The target is a nucleotidyltransferase family protein.

Target sequence: MKLAEQYGATNVRVFGSVARGEAREDSDVDFLVEFRAGSSLFEVVGLWVRLKELLGREVDLSTERTLKEFIRPRALREARPL

Starting minibinder: SRREFYRRLLRANDRRDLSSTNRVLKERAALRMFRQLKSLAAIARALNPGDPEDMAAINSLEAFVTREEARAEANQ

The two are predicted to dock like this:
Amino acid sequence: MKLAEQYGATNVRVFGSVARGEAREDSDVDFLVEFRAGSSLFEVVGLWVRLKELLGREVDLSTERTLKEFIRPRALREARPL
Amino acid sequence: SRREFYRRLLRANDRRDLSSTNRVLKERAALRMFRQLKSLAAIARALNPGDPEDMAAINSLEAFVTREEARAEANQ
Repeated sequence: MKLAEQYGATNVRVFGSVARGEAREDSDVDFLVEFRAGSSLFEVVGLWVRLKELLGREVDLSTERTLKEFIRPRALREARPL
Repeated sequence: SRREFYRRLLRANDRRDLSSTNRVLKERAALRMFRQLKSLAAIARALNPGDPEDMAAINSLEAFVTREEARAEANQ
């Protein structure tokens, strides 16, 4: 995904309802990404803004490290590449 | 610049049409955005802890969100 690379993000995956095939047209999209070391707040928030603009839908952005402990195992099992 | 960054962020949020006929729906959309912004700050903090400039930017975003949440709650 070329947009993610512009913000230093790699290994872009989706999880949650989109990954399970249960998403409605207006569902939020849960992204799981990896940011390169040294990435700043600008890259993180910038990617989030651009994904919302690109998709026209609400986006939640997560990394493995910041996933809530309760949902991390399921999110990683569900995660699918774009 | 940091100022342009925040201005762009607020404009991106304006694309969600907050002209819904119900003030409650507008408030819910704003609170969702603030929750998302807090989550993004946590990601950034985890990526680069200890860098003073990055920490300052993260702290500023968190303070902004806290103020806006308080304003939204006070209007209830």

All structures and outcomes here are computed, not measured in experiments.

## Trial 1: S19A, Q36H, D54M

With S19A, Q36H and D54M in place, predicted binding is worse than for the starting design. Binder H36 keeps contact with target W48 but trades hydrogen bonds to target E58 and the V59 backbone for one to D60. Binder M54 additionally reaches target L41, while position 19 has no steady contact. No single mutation can be blamed, and the start remains the working design.

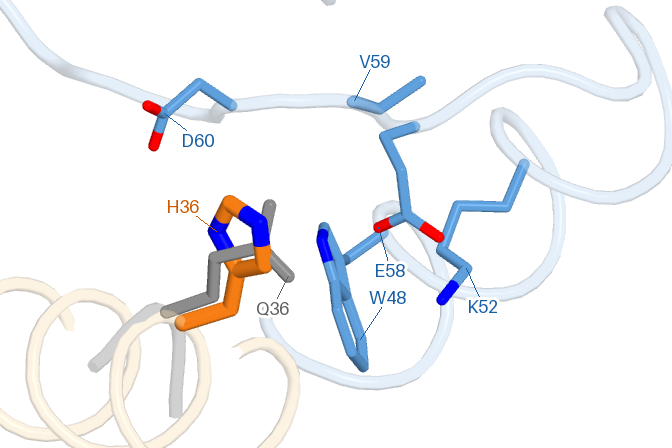
Q36H near target W48, E58, V59 and D60, with the old side chain gray, the new one orange and target residues blue. In every panel, a dashed line is a polar contact in that particular model; the text goes by what most predictions agree on, which may be fewer bonds.

## Trial 2: L61G

The L61G variant is expected to bind far more weakly than the working design. Binder L61, in helix 4, rests against target L41, and with glycine no reliable complex emerges. Glycine removes that hydrophobic contact and may also loosen the helix.

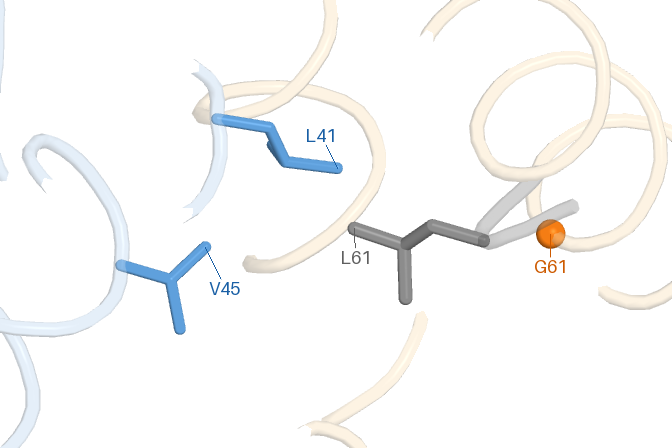
L61G beside target L41 and V45.

## Trial 3: R16N, R32T, A42V

For R16N, R32T and A42V together, the computed call is neutral, so they are not kept. Binder T32 loses the arginine's salt bridge to target D28 and its contact with E58. Position 16 has no steady partner, and position 42 still only grazes target T66. New contacts, from binder R2 and Q36 to target F42 and W48 respectively, may compensate.

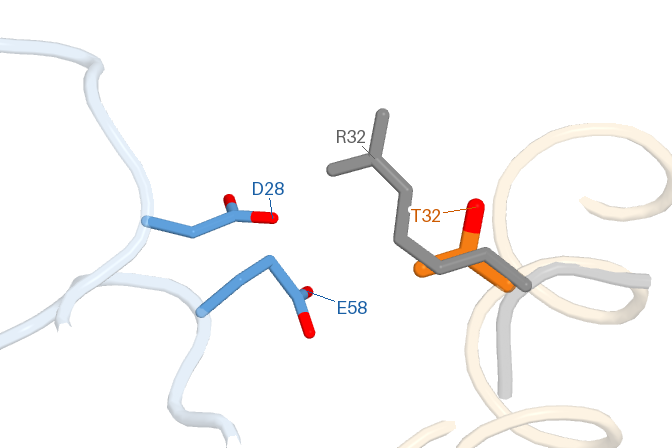
R32T beside target D28 and E58.

## Trial 4: R35K

As for R35K, modelled binding ends up about the same, and R35 stays. The shorter lysine keeps the charge but loses the salt bridge to target D60, suggesting that this pairing contributes little here.

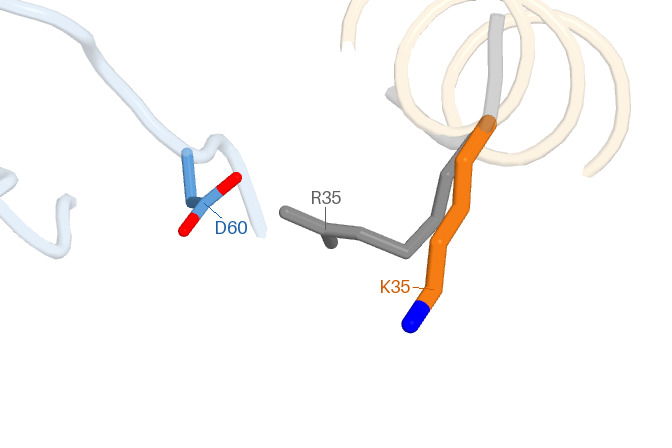
R35K beside target D60.

## Trial 5: L9V

With L9V, the target is predicted to be engaged about as well as before. Binder L9, in helix 1, touches target V45, W48 and V49, whereas valine reaches only V49. The smaller footprint seems tolerated, but the working design is unchanged.

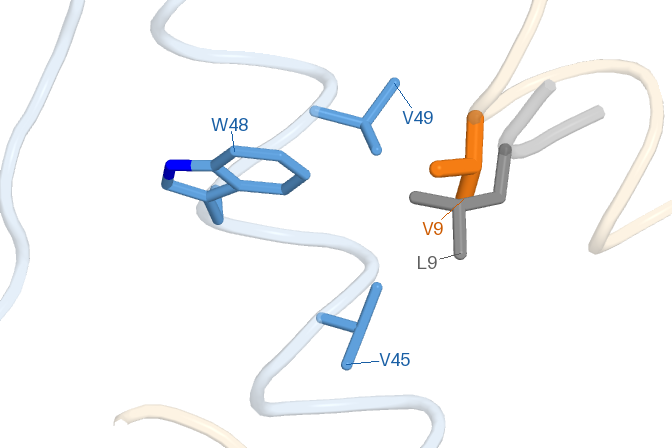
L9V facing target V45, W48 and V49.

## Trial 6: L9I, A30S, D54M

The variant with L9I, A30S and D54M is expected to bind more strongly and becomes the working design. Binder I9 touches only target V45, and position 30 has no steady contact. Binder M54 adds target L41 to the aspartate's contact with S40, and binder N48 gains a hydrogen bond to the target S39 backbone. Methionine plausibly suits a leucine neighbor better than a charged aspartate does, though its effect is not isolated.

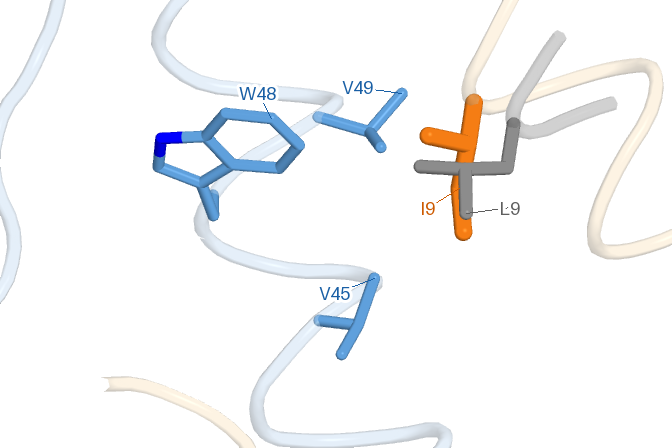
L9I facing target V45, W48 and V49.

## Trial 7: L61P

The prediction for L61P is strongly unfavorable. The binder can no longer be placed with confidence. Proline, like glycine, is poor in helices, so either a disturbed helix 4 or lost leucine packing against target L41 could explain both results.

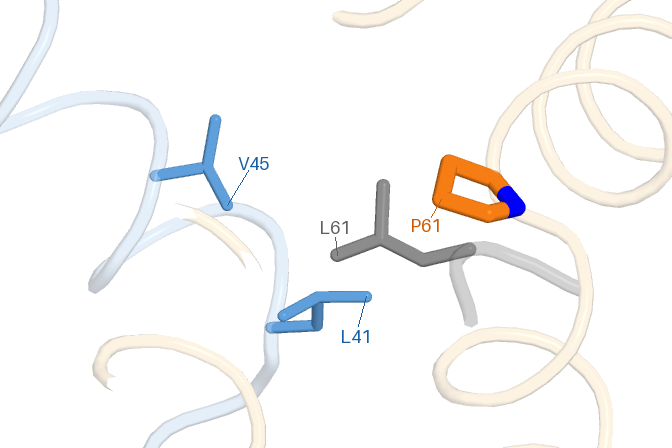
L61P beside target L41 and V45.

## Trial 8: I9L

As for I9L, which restores the starting residue, modelled binding ends up far better, and the mutation is kept. The binder shifts, and position 9 moves from target V45 to V49. Binder Y6 now meets target V49, K52 and E53, while binder F5 leaves target F42 and V45. Binder R8 also moves away from the like-charged target R50. The gain may reflect this resettling of helix 1 more than any one contact.

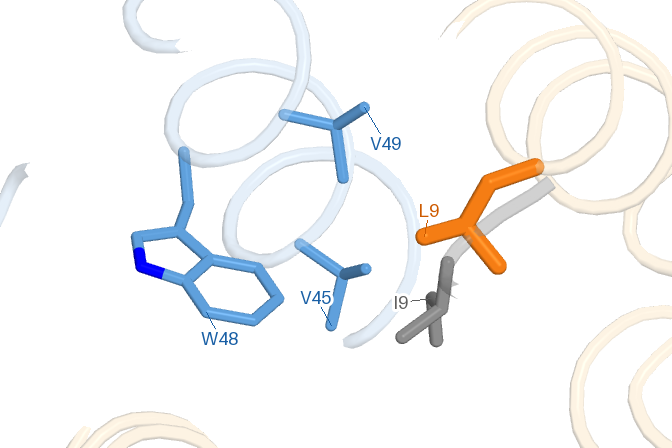
I9L facing target V45, W48 and V49.

## Trial 9: N48L

With N48L in place, predicted binding roughly matches the working design, which keeps N48. Leucine in this binder loop cannot make the side-chain hydrogen bond to the target S39 backbone, and binder A46 stops packing against target R65. Neither contact appears essential.

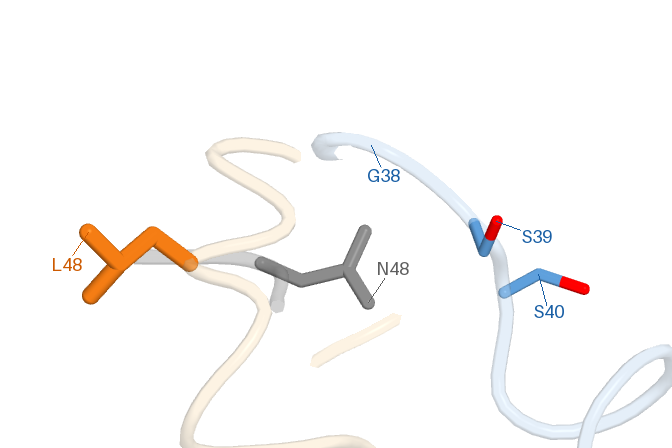
N48L near target G38, S39 and S40.

## Trial 10: Q36H

The Q36H variant is expected to bind more strongly and is carried forward. In helix 3, histidine gives up glutamine's hydrogen bonds to target W48 and D60 but still lies against both, keeps the bond to the V59 backbone and adds one to D28. Binder R35 now pairs with target D28, binder R32 bonds to the target D26 backbone, and binder L25 reaches target W48. A richer polar network around this acidic loop probably helps. The same mutation was part of the weaker variant in trial 1, so a combination can misrepresent its members.

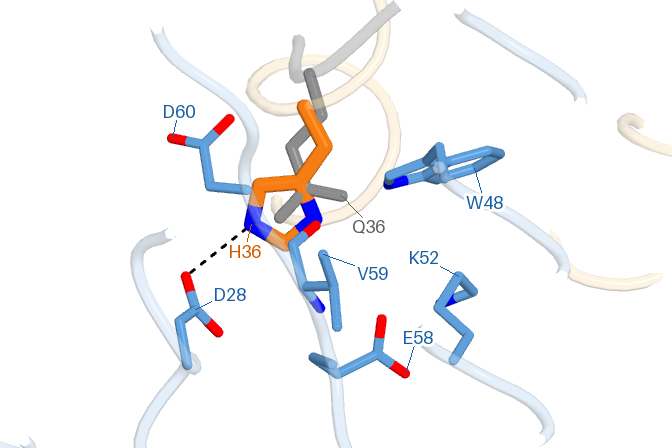
Q36H among target D28, W48, V59 and D60.

## Trial 11: M33F

For M33F, the computed call is strongly unfavorable. Phenylalanine keeps methionine's contact with target W48 and adds K52. Farther along helix 3, however, binder A46 loses its backbone hydrogen bond to target R65, and binder L47 leaves target S39. The rigid ring may disturb how the helix sits.

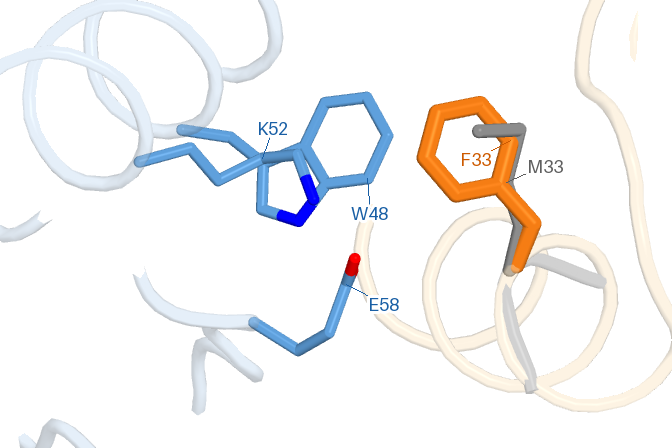
M33F beside target W48, K52 and E58.

## Trial 12: D17I, I43M, L47N

As for D17I, I43M and L47N, predicted binding ends up far worse, with no dependable placement. In the working design, binder I43 nestles among target F35, V44, L61, S62, T63 and T66, and binder L47 covers target F35 and S39. Binder D17 only brushes target F42. Disrupted hydrophobic packing at 43 and 47 is a reasonable guess, but the three effects cannot be separated.

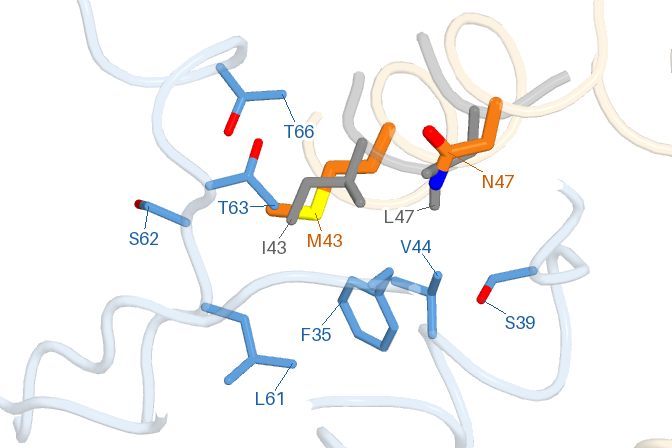
I43M and L47N near target F35, S39, V44, L61 and T66.

## Trial 13: R16V

With R16V, the target is predicted to be engaged far less well. Binder R16 hydrogen-bonds to target S40 and leans on F42, and the short, nonpolar valine does neither. The binder shifts, losing its Y6 contacts and returning F5 to target F42 and V45. R16 may support the newer arrangement, which would fit its replacement being tolerated in trial 3, where it had no steady contact.

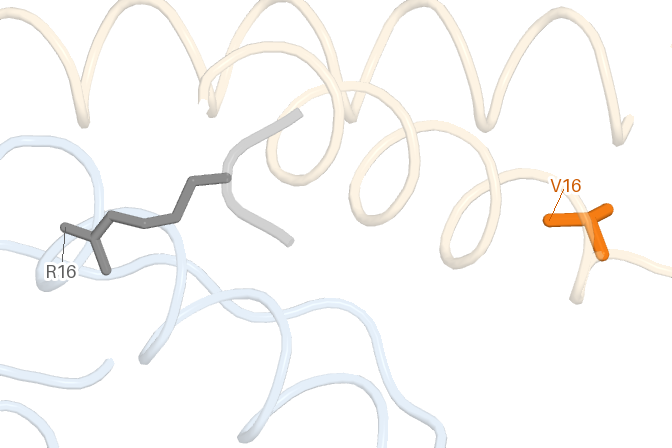
R16V, with the old binder laid onto the new pose and no target residue close enough to draw.

## Trial 14: R32A, M33Q, L37F

The variant with R32A, M33Q and L37F is expected to bind far more weakly. Binder A32 loses the arginine's links to target D26, D28 and E58. Binder Q33 swaps packing against target W48 for a hydrogen bond to E58. Binder F37 still touches that tryptophan, but binder L25 no longer does. Both the lost salt bridge and the thinner cover on target W48 could contribute.

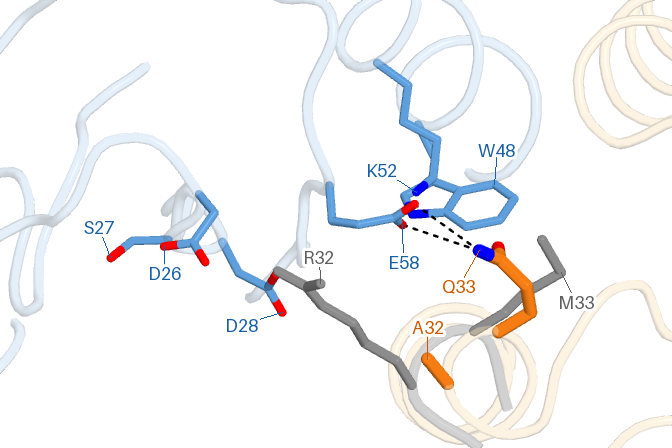
R32A and M33Q near target D26, D28, W48 and E58.

## Trial 15: I58Y

The prediction for I58Y is strongly unfavorable. Tyrosine still touches target L41, but binder M54 loses that contact, binder L40 leaves target V45, and binder A46 loses its hydrogen bond to target R65. Gains at binder L9, L18 and R35 do not make up for this. The larger ring probably crowds the packing around target L41.

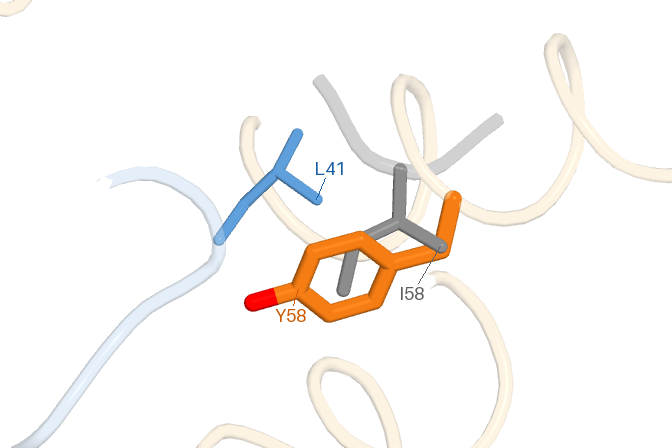
I58Y beside target L41.

## Trial 16: I43R

As for I43R, modelled binding ends up far worse, and no trustworthy complex emerges. Binder I43 occupies the partly hydrophobic pocket lined by target F35, V44 and L61, where a long, charged arginine would likely be costly to bury.

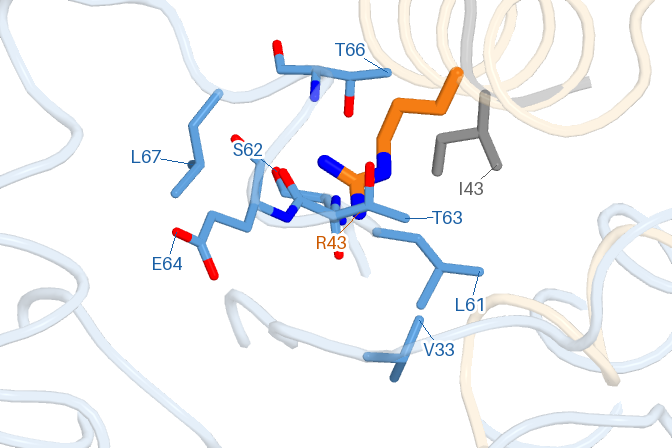
I43R laid onto the earlier design's pose, near target V33, L61, S62, T63 and T66.

## The best design and what the target favors

The best design comes from trial 10 and differs from the start by A30S, Q36H and D54M. It is predicted to bind far better than the start, with a confidently modelled interface.

Final sequence: SRREFYRRLLRANDRRDLSSTNRVLKERASLRMFRHLKSLAAIARALNPGDPEMMAAINSLEAFVTREEARAEANQ

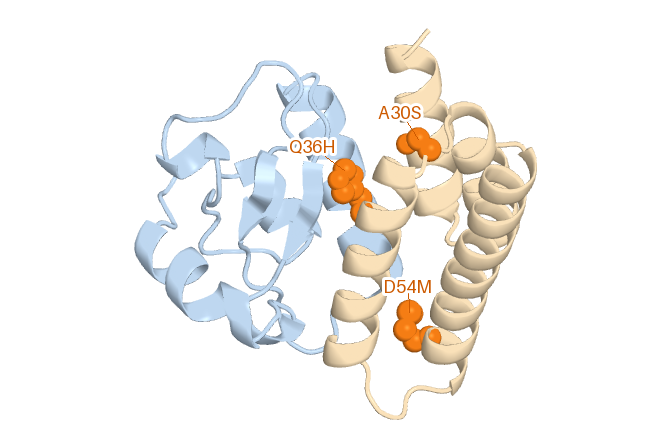
The final complex, with the target pale blue, the binder pale orange and side chains that differ from the start as orange spheres.

The predictions favor an aliphatic center on helix 3: binder I43 in the pocket by target F35, flanked by binder L40 and L47, with binder M33 and L37 against target W48. On helix 4, they favor M54, I58 and L61 gathered around target L41.

At the edges, they favor binder H36, alongside R32 and R35, facing the acidic target D28. They also prefer leucine over isoleucine at binder position 9, with Y6 against target V49 and binder R16 reaching target S40 and F42. The hydrogen bond from binder N48 looks optional.

In the binder, the predictions argue against glycine or proline at 61, arginine at 43, aromatic bulk at 33 or 58, and valine at 16 once that loop meets the target.